Side-chain substitutions in an antibody Fv designed against a plant protein

The starting design was an antibody Fv that sat across strands and loops of its target, a 3-N-acetylglucosaminyltransferase family protein from Orobanchaceae, or possibly one domain of it. All structures and effects described here were computed, and none rests on a binding measurement.

Target sequence: MISMGQETSRTLCFIALFCFLNQGLCWAQTSLCSAKTFKIEEVETGKSEWKVDITNTCVCTSLELKLSCPDFNPLVKIDPSIISKYDDTHCLVNDGNPLHGGETFSFTYVGGFANFTLFDFWVACS

Starting design: VH: QVQLQQSGPELEKPGASVKISCKASGYTDAYYFENWVKQSHGKSLEWIGLIISELGFISYNQKFRGKATLTVDKSSSTAYMDLLSLTSEDSAVYFCARIAFSRRKMEYWGSGTPVTVSS VL: DIELTQSPAIMSASPGEKVTMTCSASSSSRRRHWYQQKSGTSPKRWIYDTSKLESGVPGRFSGSGSGNSYSLTISSVEAEDDATYYCQQYDDGRFTFGSGTKVEIK

Predicted starting complex, target first:
């Protein structure tokens, strides 16, 4: 008897309870990934030198990660595969390559404070 | 530069199965998602599913669950699609397509594999 | 899954005419694309991210969008634009194509 089992069934509770909990532990894992699940930290590490750390705190792998970056105008050219502007106000991170859950992608740049914010991504939840 | 070579036309009987291949050659980026698309004669495109083999991620259109199975052989750079329990409604051209993760957003299509299911 | 309603299904145009086709989605995504397919060939991505032209796409093509609706416009059609155009959208590894708009150039 699967589907709508009581909590007394350990197998049904494990699978069904996690998948149907109103509190959303199972539901939320596939839908928890939003812009709020990314941490973007910019720290000045020298005169006009910045380190950027982008952390995916979601359990799902993110893909095609894009930032809003209208003020990103680095004084020293950066390898486009690390970060690149694809229009006046948006940047692609790490060539759109996967950023796994719990991973941090880091880079440095020289210039004014870019104030990166998350713009767009999609996720592969298994 | 990248080319997707699909296996040739298939003629099958109802109830049979078929396995279509899609081999990539040329310079390729590190990550792709491999898509499969159905086009019945004179009709629109239908997405079947995708696989990102480096992530172990597979996503199917619900309409094709139980009909199509997607796999990849990394050693030969070949993606496969198995179509099961063929009916005349499965007669179509089947395309594979690769979409690269890159700022250039490169997208490559095979030329299609015709499948005909006789009734 | 996202539903895409594409219109019109077919249109005829003379060279130099402006044509517009639309796609209405059940939900929005920034990953909204247009594909061109000529008879006997594979589809080609033509416009990506609503309004960005693929390399080699003529400037007479444009894309725009508002809300859950997005459009492809050809400002002045040419004979080589005779093709079927499909809208497409994806989110979280799930893809949907529109039913297509066949453009016949007379």
């Amino acid at each position: 008897m699967i589907s709508m089992g009581q909590e007394t069934s350990r197998t049904l509770c494990f699978i069904a309870l996690f998948c149907f909990l109103n509190q959303g532990l199972c539901w939320a894992q596939t839908s928890l990934c939003s812009a709020k699940t990314f941490k973007i930290e910019e720290v000045e590490t020298g005169k006009s030198e910045w380190k950027v750390d982008i952390t995916n705190t979601c359990v799902c792998t993110s893909l095609e990660l894009k930032l809003s970056c209208p003020d990103f105008n680095p004084l020293v050219k950066i390898d486009p595969s690390i970060i690149s502007k694809y229009d006046d106000t948006h940047c692609l991170v790490n060539d759109g390559n996967p950023l796994h859950g719990g991973e941090t992608f880091s880079f440095t740049y020289v210039g004014g404070f870019a104030n990166f914010t998350l713009f767009d991504f999609w996720v592969a939840c298994s | 530069q990248v080319q997707l070579q699909q296996s040739g036309p298939e003629l099958e009987k109802p109830g049979a199965s078929v396995k279509i291949s899609c081999k990539a050659s040329g310079y390729t980026d590190a990550y792709y998602f491999e898509n499969w698309v159905k086009q019945s004669h004179g009709k629109s495109l239908e997405w079947i599913g995708l696989i990102i083999s480096e992530l172990g991620f597979i996503s199917y259109n619900q309409k094709f669950r139980g009909k199509a199975t997607l796999t990849v052989d990394k050693s030969s750079s070949t993606a496969y699609m198995d179509l099961l329990s063929l009916t005349s409604e499965d007669s179509a051209v089947y395309f594979c397509a690769r979409i690269a993760f890159s700022r250039r957003k490169m997208e490559y299509w095979g030329s299609g594999t015709p499948v005909t299911v006789s009734s | 899954d996202i539903e895409l309603t594409q219109s019109p299904a077919i249109m005829s145009a003379s060279p130099g005419e402006k044509v517009t086709m639309t796609c209405s989605a059940s939900s929005s995504s920034r990953r909204r694309h247009w594909y061109q397919q000529k008879s006997g060939t594979s589809p080609k991505r033509w416009i990506y991210d609503t309004s960005k032209l693929e390399s080699g796409v003529p400037g007479r093509f444009s894309g725009s969008g508002s809300g859950n609706s997005y459009s492809l416009t050809i400002s002045s059609v040419e004979a080589e634009d005779d093709a079927t155009y499909y809208c497409q959208q994806y989110d979280d590894g799930r893809f949907t194509f529109g039913s297509g708009t066949k453009v016949e150039i007379k």

Numbering runs sequentially along each chain. Binder residues are marked VH or VL, and unmarked residues belong to the target. VH laid aromatic and aliphatic side chains against L63, P98 and A124. VL made more polar contacts, reaching E64, K66, D87 and the stretch from F119 to V123.

The first mutant combined VH R103N with VL D49Q. The arginine, in CDR-H3, had no steady contact, while the aspartate, in CDR-L2, formed a salt bridge with K66. Predicted binding went down sharply relative to the starting design. No reliable pose emerged, but glutamine lacks the charge to pair with lysine, which may have mattered.

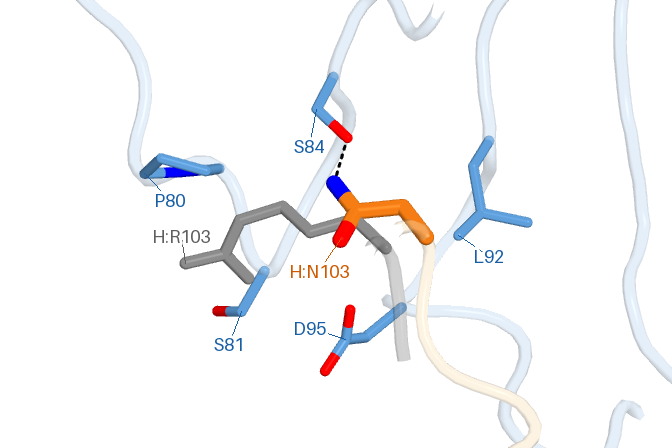
VH R103N near P80, S84, L92 and D95, with the old side chain gray, the new one orange and target residues blue. The close-ups each come from a single predicted structure, whose polar contacts are dashed; the text goes by what most predictions agree on, which may be fewer bonds.

VH L55Y and VH F57L came next, both in CDR-H2. The leucine had rested against T61, L63 and P98, and the phenylalanine against A124. This variant was predicted to bind far worse, and its placement was uncertain. A ring may have crowded the first site while leucine underfilled the second.

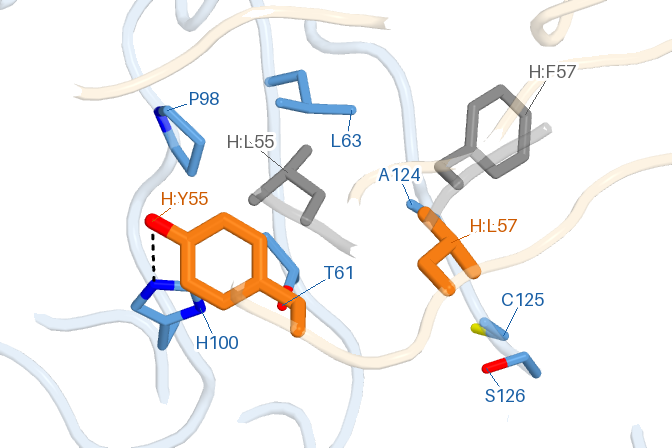
VH L55Y and VH F57L with T61, L63, P98 and A124.

VL R30Y and VL K52L replaced two basic residues. The arginine, in CDR-L1, had touched F119 and D120 and hydrogen-bonded to the F119 backbone; the lysine, in CDR-L2, had lain against Y86 and paired with D87. Judged against the best design so far, the pair greatly diminished predicted binding. The complex could not be modelled reliably, though losing positive charge beside aspartates was a plausible cost.

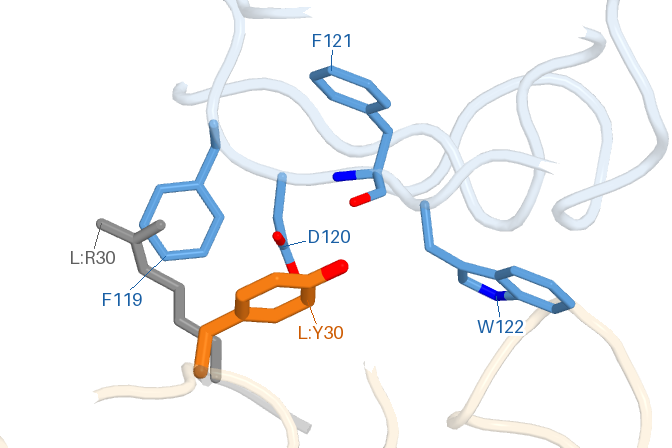
VL R30Y laid onto the earlier design's pose, beside F119 and D120.

VH L55F was then paired with VH F101D. The leucine and the CDR-H3 phenylalanine had shared L63 and P98, with the ring also covering G96. Once both were introduced, the modelled interaction weakened greatly and no pose was dependable. A carboxylate would be expected to suit this nonpolar patch poorly, since burial strips away its water.

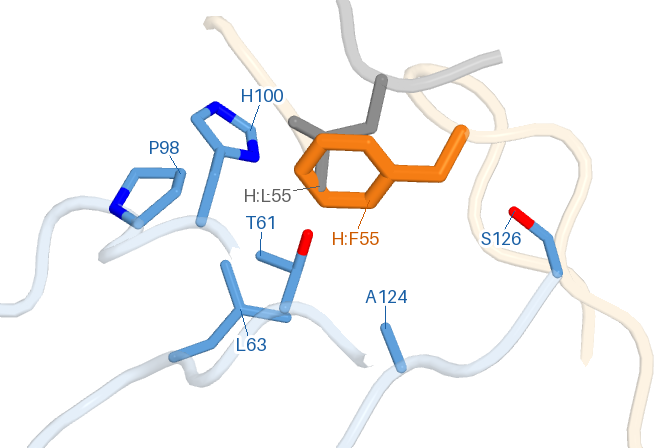
VH L55F with T61, L63 and P98.

VL R31G and VL Y90V shortened residues in CDR-L1 and CDR-L3. Both had touched W122; the arginine also bonded to D120 and the F121 backbone, and the tyrosine to E64. Relative to the best design so far, predicted binding deteriorated severely. The pose was unresolved, but neither new side chain could supply those polar bonds.

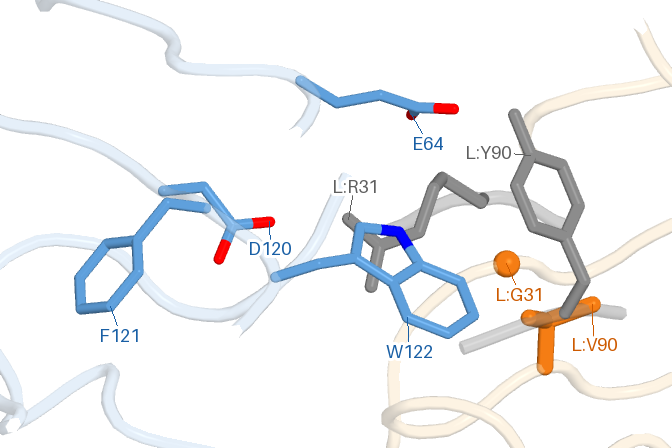
VL R31G and VL Y90V with E64, D120, F121 and W122.

VH Y31P and VH S102Q altered residues facing one target loop. The CDR-H1 tyrosine had covered N97 and P98, and the CDR-H3 serine had made a backbone-to-backbone hydrogen bond with D95. The binder bearing both was predicted to engage far less tightly, with no clear placement. Proline gave up the ring's broad surface, and glutamine may have been too long for so close an approach.

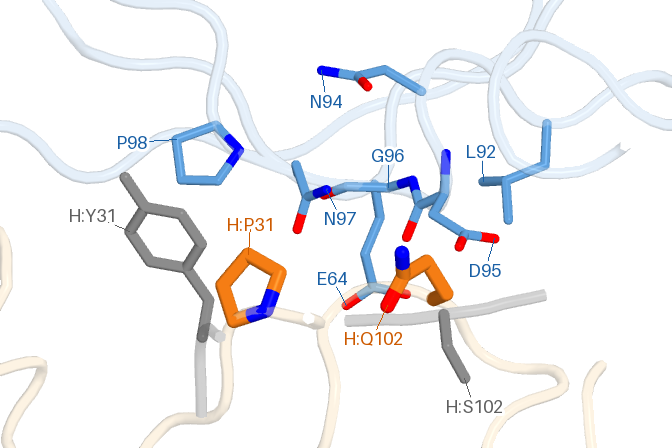
VH S102Q and VH Y31P laid onto the earlier design's pose, near D95, N97 and P98.

In CDR-L3, VL D92Y and VL G93L replaced an aspartate bonded to the V123 backbone and a glycine that grazed W122 and V123. Computed binding went down steeply. No trustworthy pose was available, so crowding by the larger side chains remained a conjecture.

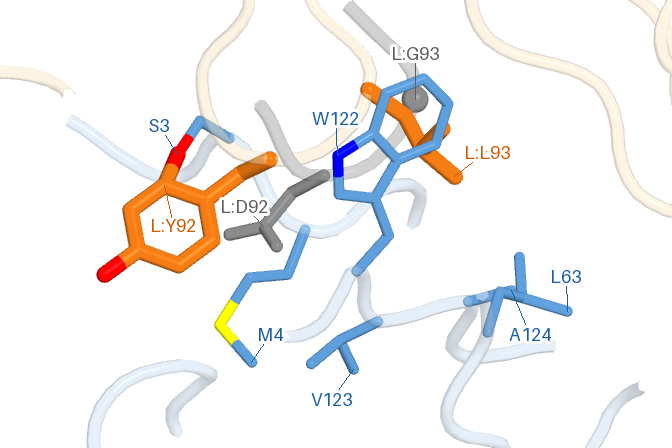
VL D92Y and VL G93L near W122, V123 and A124.

VH F57V and VL D92M changed the residues that had met A124 and the V123 backbone, respectively. This variant was expected to bind far worse and could not be placed with confidence. Valine offered less surface than phenylalanine, and methionine is a poor hydrogen-bond acceptor; either might have been responsible.

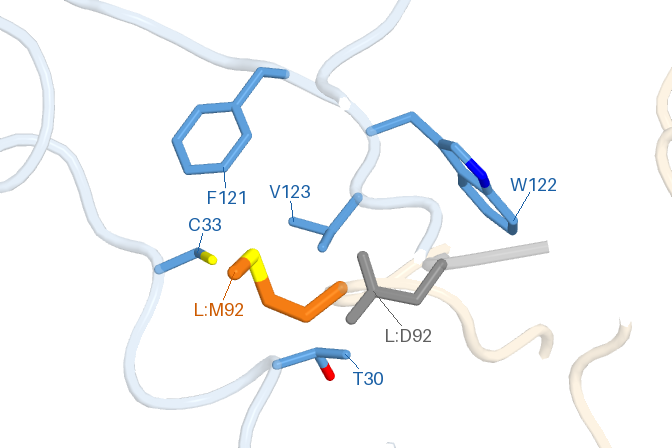
VL D92M near F121, W122 and V123.

VH L55F returned with VL R31N, replacing the leucine against T61, L63 and P98 and the arginine against D120, F121 and W122. Judged against the best design so far, still the starting one, predicted binding was much diminished, and the pose was again uncertain. Every mutant with a ring at VH 55 had now lost ground, hinting at limited room, although each carried a second substitution.

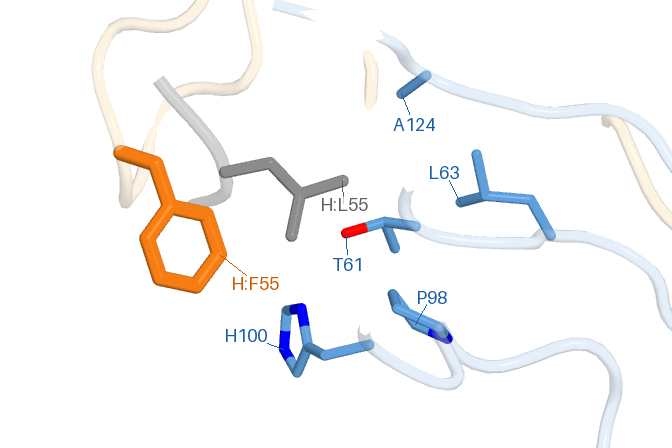
VH L55F laid onto the earlier design's pose, beside T61, L63 and P98.

VH R103N was next combined with VL K52R. The VH arginine had lacked a steady partner, and the VL lysine had contacted Y86 and D87. Once these were introduced, the modelled interaction strengthened greatly, and this mutant became the best design so far. VL R52 kept both contacts and added a hydrogen bond to the Y86 backbone, probably because its guanidinium group offers more donors. VH N103 only brushed K66 and L92. Neither substitution was isolated, but the result cast suspicion on VL D49Q in the first mutant.

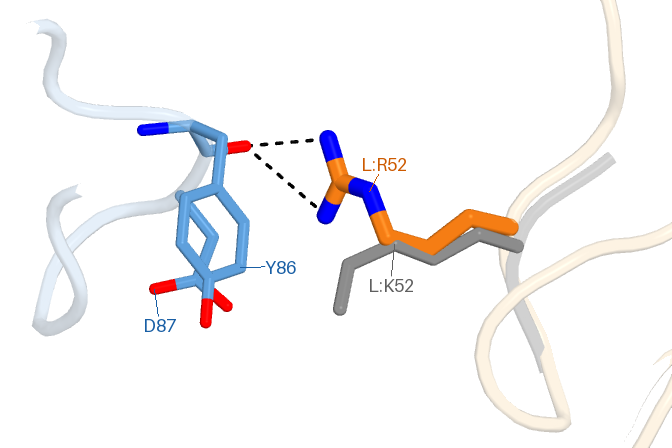
VL K52R with Y86 and D87.

On this new background came VL R30W and VL D92G. The arginine had contacted F119 and D120, and the aspartate V123. Predicted binding deteriorated markedly. The binder shifted: the tryptophan bonded to E64 and lay against K66, Y86 and L92, while the glycine scarcely reached W122. VL R31 lost its hold on D120 and W122. The new contacts apparently did not repay the displacement.

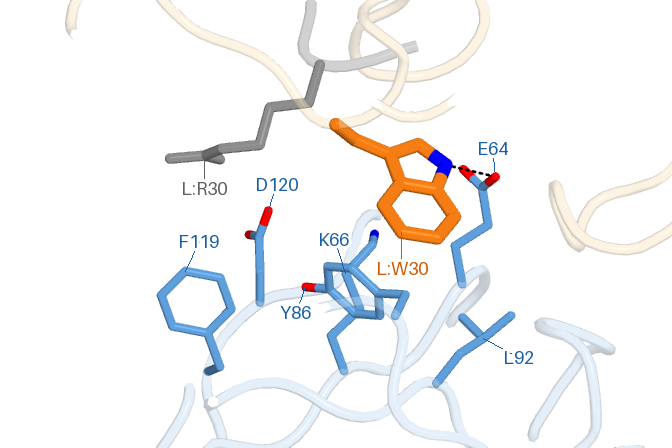
VL R30W with E64, K66, Y86, L92, F119 and D120.

VH F33Y and VL Y90R followed. The CDR-H1 phenylalanine had no steady contact; the tyrosine had bonded to E64 and rested on W122. The binder bearing both was predicted to engage more tightly, and it was carried forward as the best design so far. VH Y33 hydrogen-bonded to E64 and W122 and lay against the tryptophan, while VL R90 formed a salt bridge with E64. VH I52, VH F57 and VL D92 also closed on W122, though VH F101 left it and VL R30 lost its bond to F119. The new tyrosine seemed to take over the old one's role, with arginine adding a complementary charge.

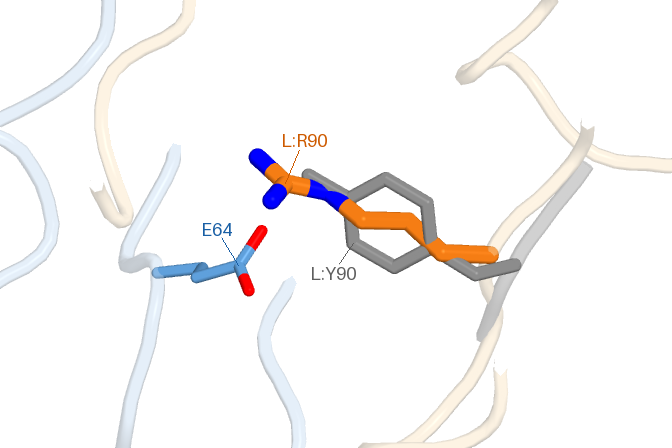
VL Y90R with E64, the old binder laid onto the new pose.

VH D29P, in CDR-H1, was combined with the reversion VH N103R. Neither old residue had a steady contact in the best design so far. Predicted binding went down sharply. The proline made no lasting contact, the arginine settled against S84 and L92, and the pose moved. VH L55 lost L63, and VH I52 and VH F57 lost W122, which probably outweighed salt bridges gained elsewhere.

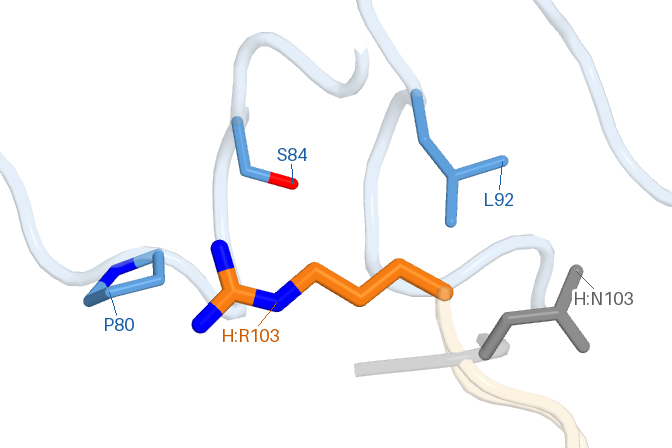
VH N103R with P80, S84 and L92.

VH N103R appeared again with VL R90T, replacing the unengaged asparagine and the arginine paired with E64. This variant was predicted to bind far worse. The threonine only grazed W122. VH R103 reached P80 and made a backbone hydrogen bond to D95, while VH S102 lost contacts with that aspartate. Losing the E64 salt bridge was a likely cost, and both reversions suggested that arginine at VH 103 disturbed neighbouring contacts.

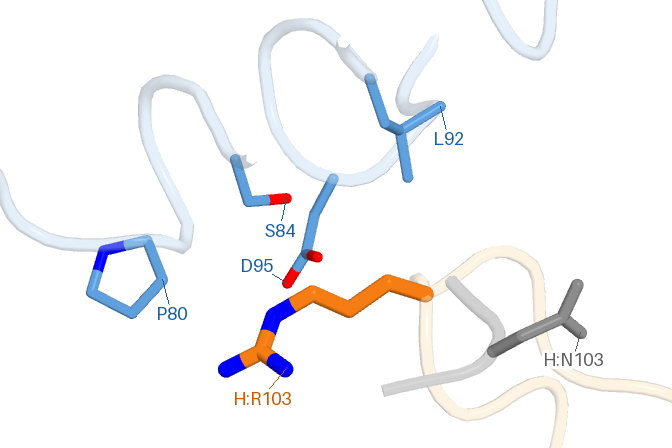
VH N103R with P80, S84, L92 and D95.

VH S102G and VL D92N replaced a serine that now held D95 through both backbone and side chain, and an aspartate resting on W122. Judged against the best design so far, the pair diminished predicted binding. Glycine kept only the backbone bond, and VH K105 lost its salt bridge with D95. The asparagine gained hydrogen bonds to E64 and D120, but VH Y33 lost its bond to W122. A looser grip on D95 may explain part of the decline.

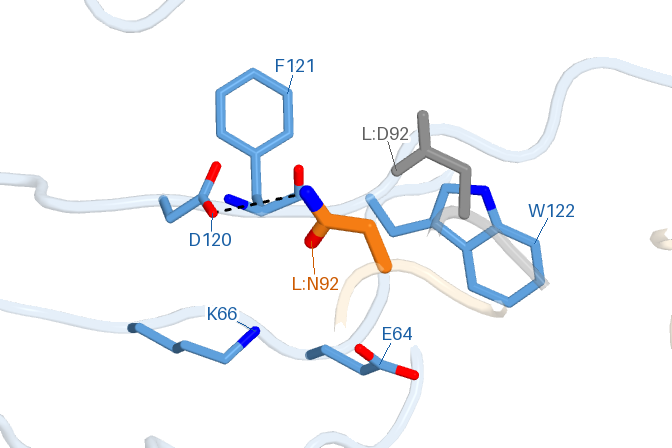
VL D92N with E64, D120 and W122.

VH R104F and VL R30M replaced a CDR-H3 arginine that touched P80 and paired with D95, and a VL arginine by now without a steady partner. Once both were introduced, the modelled interaction weakened greatly. The pose shifted, placing phenylalanine against Y86 and methionine against F119, and VH S102 lost a hydrogen bond to D95. These nonpolar contacts, and a regained salt bridge from VL R31 to D120, apparently could not replace the bonds to D95.

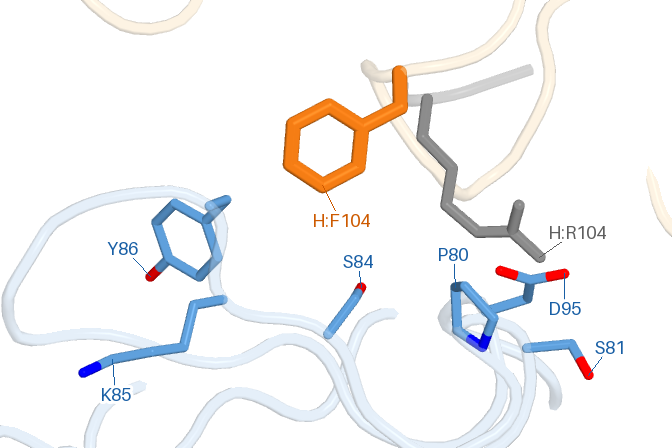
VH R104F with P80, Y86 and D95.

The best design overall carried VH F33Y, VH R103N, VL K52R and VL Y90R. It was predicted to bind far better than the starting design, with a confidently modelled interface.

Final design: VH: QVQLQQSGPELEKPGASVKISCKASGYTDAYYYENWVKQSHGKSLEWIGLIISELGFISYNQKFRGKATLTVDKSSSTAYMDLLSLTSEDSAVYFCARIAFSNRKMEYWGSGTPVTVSS VL: DIELTQSPAIMSASPGEKVTMTCSASSSSRRRHWYQQKSGTSPKRWIYDTSRLESGVPGRFSGSGSGNSYSLTISSVEAEDDATYYCQQRDDGRFTFGSGTKVEIK

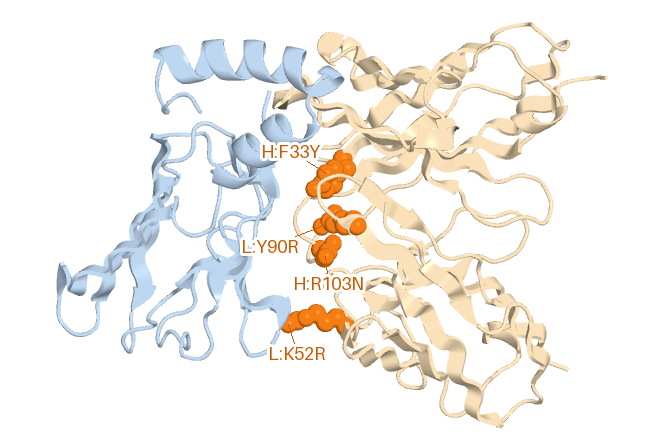
The final complex, with the target pale blue, the binder pale orange and side chains that differ from the start as orange spheres.

Because substitutions came in pairs, preferences at single positions remained inferences. The predictions favored nonpolar cover for L63 and P98, supplied by VH Y31, VH L55 and VH F101, and enclosure of W122 by VH Y33, VH I52, VH F57 and VL D92. Acidic sites were best met by donors and positive charge: VH Y33 and VL R90 at E64, and VH S102, VH R104 and VH K105 at D95. Arginine at VL 52 suited Y86 and its backbone, and asparagine was favored over arginine at VH 103. The predictions argued against rings at VH 55, smaller residues at VH 57, an acid at VH 101, replacing VL D92, and removing the partners of E64 or D95. They also disfavored buying new contacts by shifting the pose, since every mutant that did so lost predicted affinity.